User: What is the target, and where does the antibody sit on it?

Forespore shell protein sequence: MTMAETKPRHEVGLVDRKALAISGVVRIERFDRERFVLETDGGPLVITGAQLELKNFDVEAGEVAIEGRIDALQYVEAPDGRTKGWLGKLFR

Starting antibody Fv: VH: QVQLLESGGKLVKPGGSLRLSCAASGFTFSNSHMIWIRQAPGKGLEWISYIDNRGSRIIYADSLMGRFTISRDNAKNSLYLQMNSLRTEDTAVYYCARRLIPFIQIKYGELGPIHWGQGTLVTVSS VL: DIVMTQSPLSLPVTPGEPASISCRSSQSSSDSSIGIALEWYLQKPGQSPQLLIYLISNRASGVPDRFSGSGSGTDFTLKISRVEAEDAGVYYCMQKYETPSTFGGGTKVEIK

Co-folded model of the target and the binder:
């Protein structure tokens, strides 16, 4: 079976504001200890916090696990006509 | 204890077909992504196919050229690999492997786990 | 596909001495965070592979602290501070940052 009957979901799970699991991740544009910038099937997503660490990245599953103090999750709408990679440049 | 047991490997002529099975026990199978990996005799490891825990995302290595089909039956705790149009270069030990979904890994403090089966030998020869 | 190149292909080691294994990816990435999705495996003689290191530098459960991983960009290293007899086998790196995941060609560690 080369194609499943339903597309994978973009889901976000947050435990104790410290552990964050995200599915439907297309790529990690960039990250550091204060911010993760992700392209997801639900759109571009910025995660902000402190002492953020990448704990898992599974490219086949499109999944990311992050630990640290999670302060915000914000979806960002790309301007019309934007090319790949613009999101990481925006948050310099 | 996590256990994965592959079966179905045997001698097959080129052009033939074969179905491999991987029986899982000791964990909640539907919480795991599953992978097939093969190793030709005396050679290195080759990732060949992936299926997510729900069966909704499936990926194959391009080298398979559409000849293999991965599937799973969560009610039977089983993973399968249907292999068609077999070639001599498909001769290998085939391993199944599993990874927990990240939410379960984070919730229970288990990071980076992958578990491998013992392997089953497929020989493709005239 | 990303090609992972390991060196050396064979590494004879005296027990108690350090060992170092290199893995290099064919894809150059300016985002070092993506390169973090690198794993190391050991396949002991007659056994299936076992995970040693994930995310470049994190030891898997039960892996002794004589094993360490490092690297960034395209260059990654597995080090064994003092090789023991049970460390013999073939070591593989694997990248998970671009589909399809790919393994290095392997480094055979032999005890002299």
């Amino acid at each position: 079976m080369t194609m499943a009957e339903t597309k994978p979901r973009h889901e976000v799970g947050l435990v104790d504001r410290k552990a964050l699991a995200i599915s439907g991740v297309v790529r990690i544009e960039r990250f550091d200890r204060e911010r993760f910038v992700l392209e997801t099937d639900g759109g571009p997503l910025v995660i902000t916090g402190a002492q953020l660490e990448l704990k898992n990245f599974d490219v086949e599953a499109g999944e990311v696990a992050i630990e640290g103090r999670i302060d915000a999750l914000q979806y960002v709408e790309a301007p019309d006509g934007r090319t790949k990679g613009w999101l990481g440049k925006l948050f310099r | 204890q996590v256990q994965l047991l592959e079966s179905g490997g045997k001698l097959v002529k080129p052009g033939g077909s074969l179905r491999l099975s991987c029986a899982a026990s000791g964990f909640t199978f539907s919480n795991s992504h599953m992978i097939w990996i093969r190793q030709a005799p005396g050679k290195g490891l080759e990732w060949i196919s992936y299926i997510d825990n729900r069966g909704s995302r499936i990926i194959y290595a391009d080298s398979l050229m559409g000849r293999f089909t991965i599937s799973r039956d969560n009610a039977k705790n089983s993973l399968y690999l249907q292999m068609n149009s077999l070639r001599t270069e498909d001769t290998a030990v085939y391993y199944c492997a599993r990874r927990l979904i990240p939410f379960i890994q984070i919730k229970y403090g288990e990071l980076g786990p992958i578990h491998w089966g013992q392997g089953t030998l497929v020989t493709v020869s005239s | 596909d990303i090609v992972m190149t390991q060196s050396p292909l064979s590494l004879p080691v005296t027990p108690g001495e350090p060992a170092s294994i290199s893995c290099r990816s064919s894809q150059s990435s300016s985002d070092s965070s993506i390169g973090i999705a690198l794993e190391w495996y050991l396949q002991k003689p007659g056994q299936s592979p076992q995970l040693l290191i994930y995310l470049i530098s994190n030891r898997a459960s039960g892996v002794p602290d004589r094993f360490s991983g490092s690297g960034s960009g395209t260059d990654f290293t597995l080090k064994i501070s003092r090789v023991e007899a049970e460390d013999a086998g073939v070591y593989y790196c694997m990248q998970k940052y671009e589909t399809p995941s790919t393994f290095g060609g392997g480094t055979k560690v032999e005890i002299k």

Advisor: The target is a forespore shell protein from Hydrogenibacillus, possibly just one domain. The site is mostly strands, including G13, A19–A21 and L54–D58, plus the loop carrying E60 and A61. The heavy chain (HC) covers A21, A61 and E63, the light chain (LC) meets I28, L54 and F57, and both reach E60. Numbering is sequential along each chain. Every structure and binding effect here is a model's prediction, not a measurement.

User: What does LC S33R/A37G do?

Advisor: Predicted affinity is about unchanged, so the starting design stays. LC S33 grazes target R30 and F31, and LC A37 rests on F57. The variant's placement is uncertain, so its new contacts are unknown.

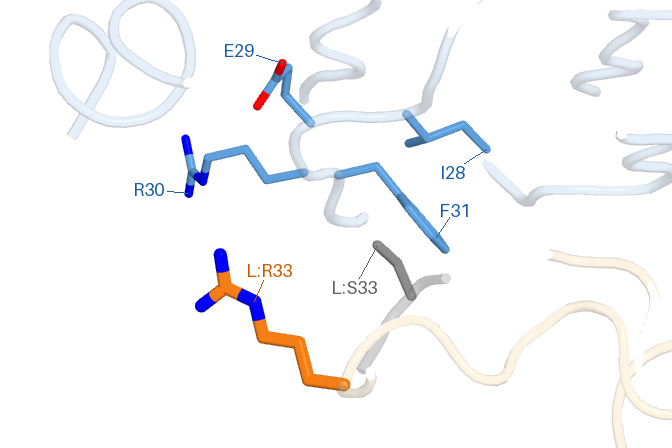
LC S33R overlaid on the earlier pose near target R30 and F31, with the old side chain gray, the new orange and target residues blue. In every panel, a dashed line is a polar contact in that particular model; only those that persist from model to model count as bonds in the text.

User: And HC R57L with LC S33F/L55Y?

Advisor: This trial ranks worse. Leucine cannot make HC R57's hydrogen bond to the target E60 backbone, and tyrosine adds bulk where LC L55 meets L54 and K55. Either might hurt, but no reliable pose emerges.

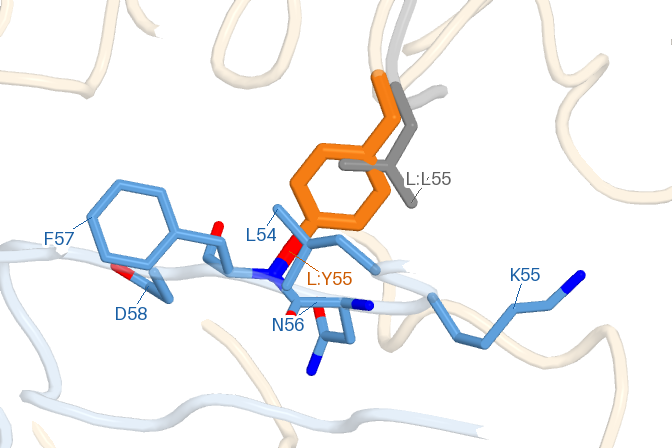
LC L55Y beside target L54, K55 and N56.

User: What about HC F103L/L111G with LC L55T?

Advisor: The ranking holds level, and nothing is kept. HC L103 still covers target G13 and A21, while HC G111 loses a faint touch on E67. LC T55 trades packing for a hydrogen bond to the K55 backbone, and LC K96 gains one to N56. Gains and losses may cancel.

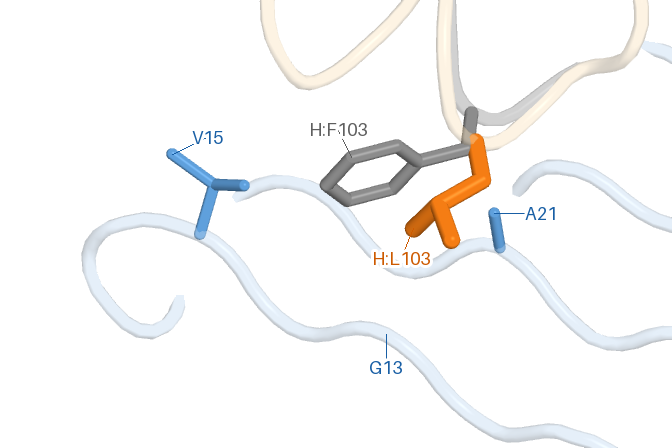
HC F103L against target G13, V15 and A21.

User: How does HC P102V with LC D31L/P100Y/S101N fare?

Advisor: It is predicted to weaken binding. The replacements alter HC P102's packing on target E63 and LC S101's hydrogen-bonding site at E60. Without a dependable pose, none can be singled out.

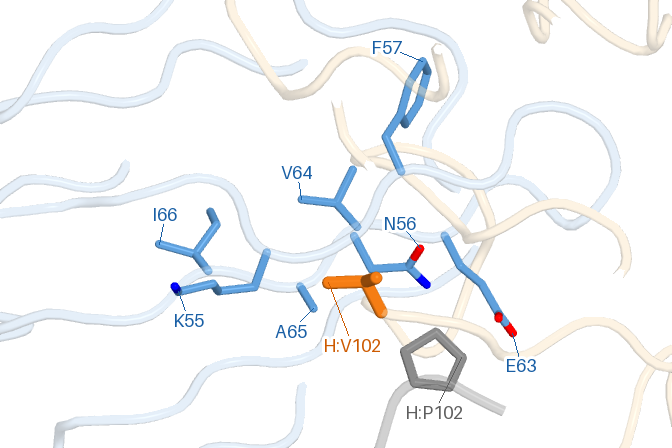
HC P102V overlaid on the earlier pose near target E63, V64 and A65.

User: And HC R57K/L111I?

Advisor: Predicted affinity decreases. Lysine keeps the charge but may not reproduce HC R57's bond to the target E60 backbone, while HC L111 only brushes E67 beforehand. The variant's own contacts are unresolved.

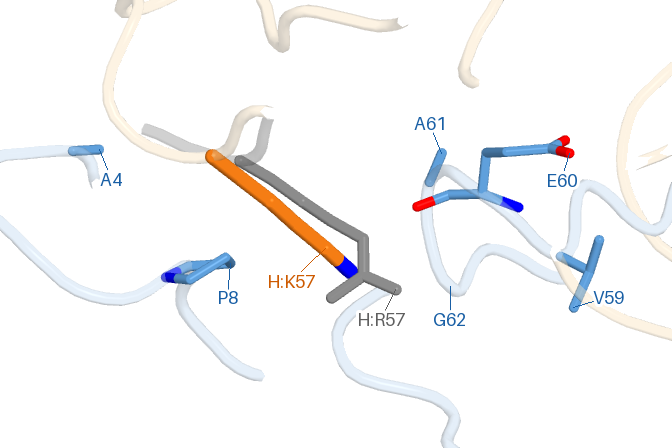
HC R57K overlaid on the earlier pose near target V59, E60 and A61.

User: What comes of HC G55D/P102L with LC Y97R/P100V?

Advisor: The model finds it less likely to bind and cannot place it firmly. Of the original residues, only HC P102 has a solid contact, with target E63, so the cause is unclear.

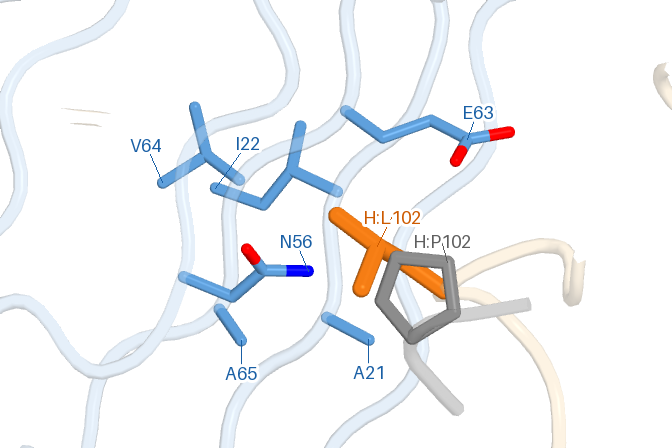
HC P102L near target A21, E63 and A65.

User: And HC I58F with LC Y97W?

Advisor: Predicted binding stays much the same, so neither is adopted. HC F58 skims target M3 and E5 instead of T2, and LC W97 skims F57 and V59 as tyrosine does. The larger rings find little to grip.

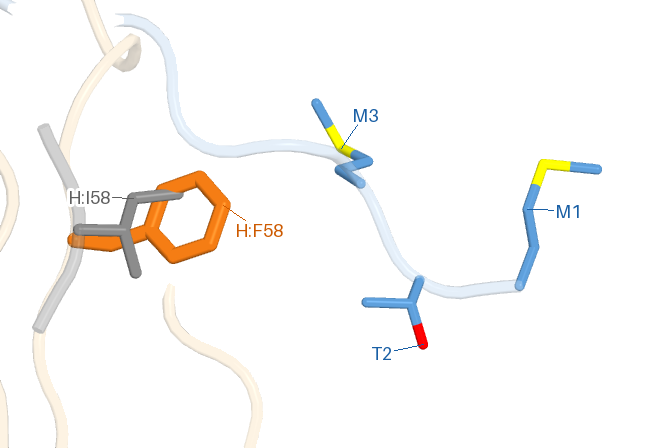
HC I58F near target M1, T2 and M3.

User: What about HC L111F with LC K96R?

Advisor: Predicted affinity increases, making this the best design so far. HC F111 lies against target K55, A65 and E67, where leucine only grazes E67. LC R96 turns lysine's glancing contacts into a salt bridge with D58 and a hydrogen bond to the F57 backbone. A broad ring and arginine's several hydrogen-bond donors plausibly both help.

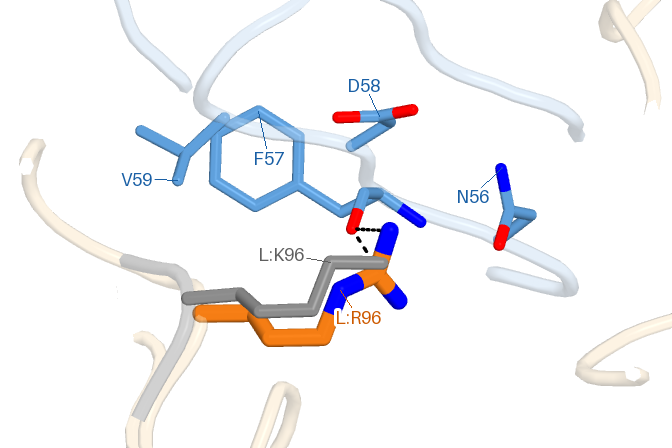
LC K96R beside target F57 and D58.

User: From there, HC Y50M/P102K with LC L55D/T99M?

Advisor: It ranks far worse, with no trustworthy pose. Charges arrive where HC P102 packs on target A21 and E63 and LC L55 on L54 and K55, which may be costly. HC Y50's ring against E60 and A61 also goes, as does LC T99, which bonds to the V59 backbone.

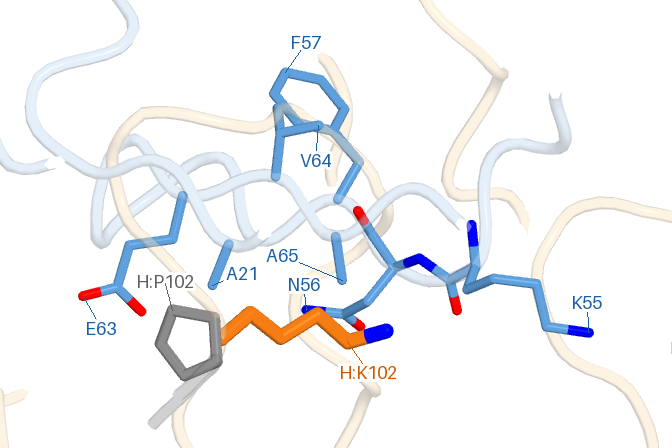
HC P102K overlaid on the earlier pose near target A21 and E63.

User: And HC N31D with LC S30P/T99L?

Advisor: These are predicted to strengthen binding and are carried forward. LC L99 gives up the bond to target V59 but nestles against M1, V59 and E60, and LC P30 newly meets R27. HC D31 makes no lasting contact. E60 gains a hydrogen bond from HC W47 and a salt bridge from LC R96, while losing its bond to the LC S101 backbone. The added contacts may outweigh the losses.

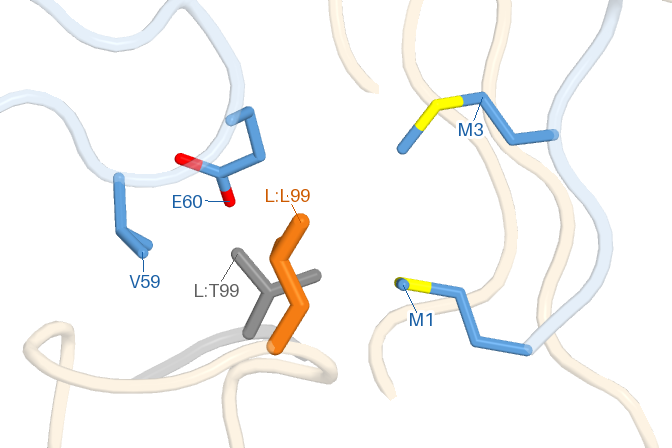
LC T99L near target M1, V59 and E60.

User: How about HC R99S/F103I with LC L99I/P100S?

Advisor: Predicted affinity decreases sharply. Branched isoleucines may fit poorly where HC F103 covers target E11, G13 and A21 and LC L99 meets V59. A positive charge near D58, HC R99, also disappears. The pose is too uncertain to test these ideas.

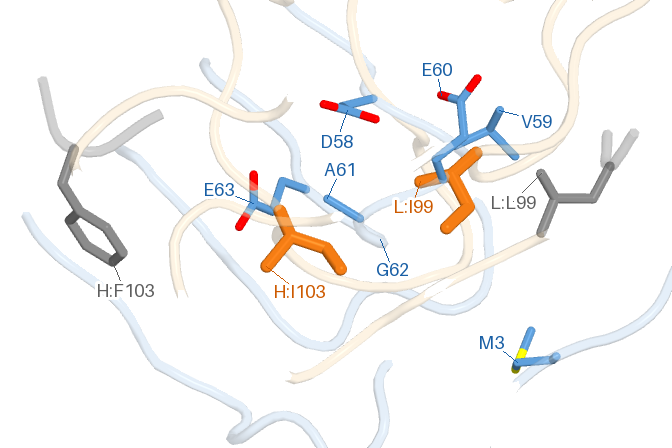
HC F103I and LC L99I overlaid on the earlier pose near target V59, E60 and E63.

User: And LC Y54Q/L55T/E98P?

Advisor: The design is far less likely to bind, by the model, and its placement is unclear. LC L55T appears earlier without net harm, so suspicion leans toward losing LC Y54 near target K55 or stiffening the loop near V59 with proline.

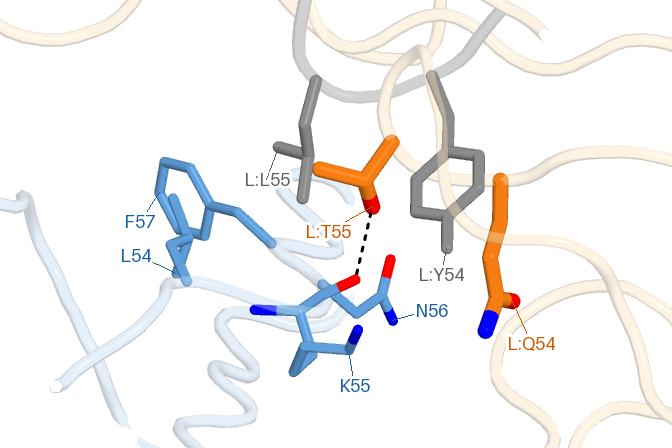
LC L55T/Y54Q beside target L54 and K55.

User: What does LC D31H/S101D do?

Advisor: It is predicted to diminish binding greatly. LC S101 hydrogen-bonds to target E60, which an aspartate would probably repel. LC D31 only brushes E29 and R30, but with no settled pose its replacement cannot be cleared.

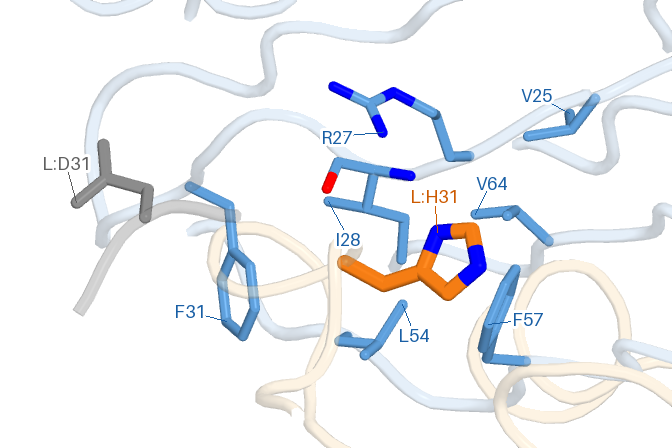
LC D31H overlaid on the earlier pose near target R27, I28 and F31.

User: And HC S56I/F103L with LC D31F/L55A?

Advisor: This ranks far worse, and the new contacts are unreliable. Alanine probably gives up LC L55's packing on target L54 and K55, and isoleucine might disturb HC S56's backbone bond to T6. HC F103L also occurs in a neutral trial, so it need not be responsible.

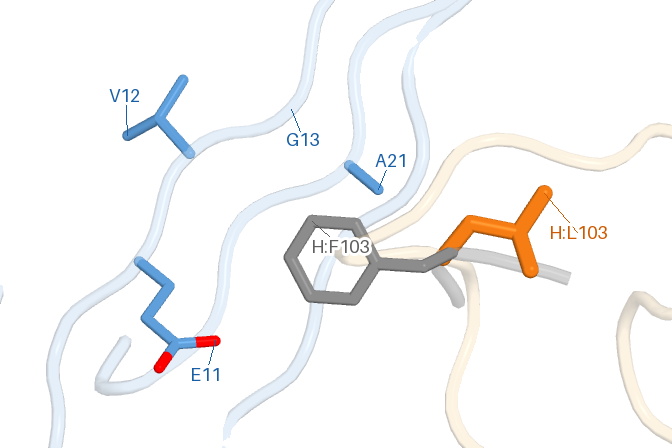
HC F103L near target E11, G13 and A21.

User: What about HC P102V/G112D with LC P30K/L99G?

Advisor: Predicted affinity increases greatly, and this becomes the best design so far. HC V102 keeps target A21 and E63, adds A65, and forms a backbone hydrogen bond to E63, plausibly through the amide hydrogen that proline lacks. Its earlier poor showing comes with different partners. HC F103 extends to S23, and LC S101 regains its backbone bond to E60, though HC W47 loses its bond there. LC G99 sheds leucine's packing, and neither HC D112 nor LC K30 holds the target, so contacts do not explain their roles.

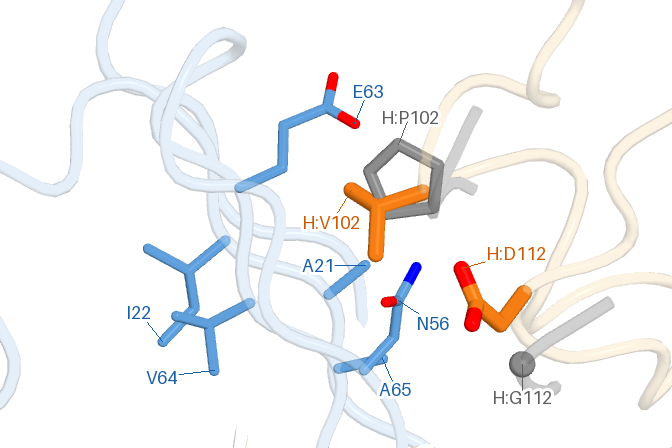
HC P102V/G112D, shown with target A21, E63 and A65.

User: And HC F111K/D112G with LC G99L/S101P?

Advisor: Binding is predicted to weaken substantially. HC K111 abandons target K55, A65 and E67, and LC P101 touches E60 without serine's hydrogen bonds. HC R54 also loses its salt bridge to E11. LC L99 recovers its packing, apparently without compensating.

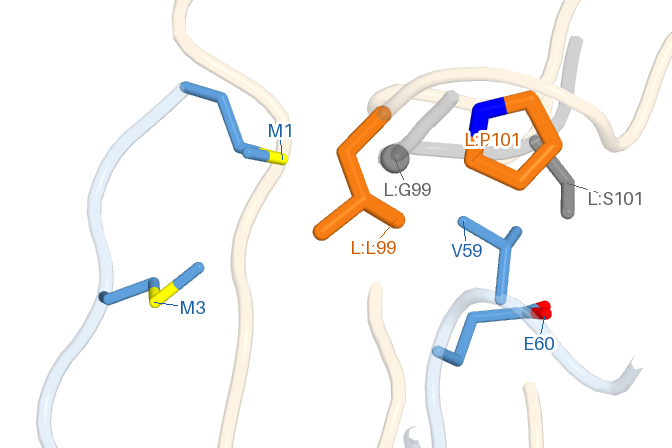
LC G99L/S101P near target M1, V59 and E60.

User: How does HC V102P/F111L/D112G with LC G99T fare?

Advisor: It ranks far worse. HC P102 still packs around target E63 but loses the backbone bond, and HC L111 leaves the surface that phenylalanine covers. LC T99, like glycine, only grazes V59 and E60. The first two losses seem likeliest to matter, though neither is isolated.

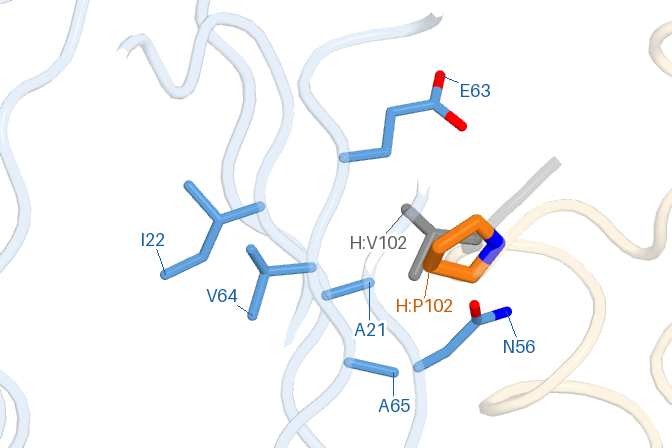
HC V102P near target N56, E63, V64 and A65.

User: Which design is best overall?

Advisor: The one carrying HC N31D/P102V/L111F/G112D and LC S30K/K96R/T99G. It ranks far better than the start, with a confidently predicted interface.

Its sequence: VH: QVQLLESGGKLVKPGGSLRLSCAASGFTFSDSHMIWIRQAPGKGLEWISYIDNRGSRIIYADSLMGRFTISRDNAKNSLYLQMNSLRTEDTAVYYCARRLIVFIQIKYGEFDPIHWGQGTLVTVSS VL: DIVMTQSPLSLPVTPGEPASISCRSSQSSKDSSIGIALEWYLQKPGQSPQLLIYLISNRASGVPDRFSGSGSGTDFTLKISRVEAEDAGVYYCMQRYEGPSTFGGGTKVEIK

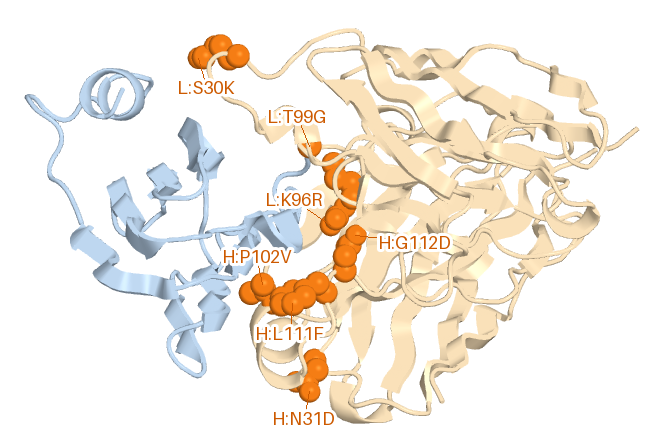
The whole final complex, with the target pale blue, the binder pale orange and side chains that differ from the start as orange spheres.

User: So what does this target want from a binder?

Advisor: The predictions favor nonpolar side chains on the strands: HC V102, F103 and I106 around target A21, an aromatic HC F111 across K55, A65 and E67, and LC L55 on L54. They also favor polar partners for the acidic stretch: LC R96 for D58, LC S101 and HC R57 for E60, and HC H33 and the V102 backbone for E63, with HC W47 and Y50 packed against E60.

They disfavor designs that replace HC R57 or LC S101, especially with an acid facing E60, or that give up HC F111 or the backbone hydrogen at HC 102. Because the replacements come in groups, each single-position preference remains an inference.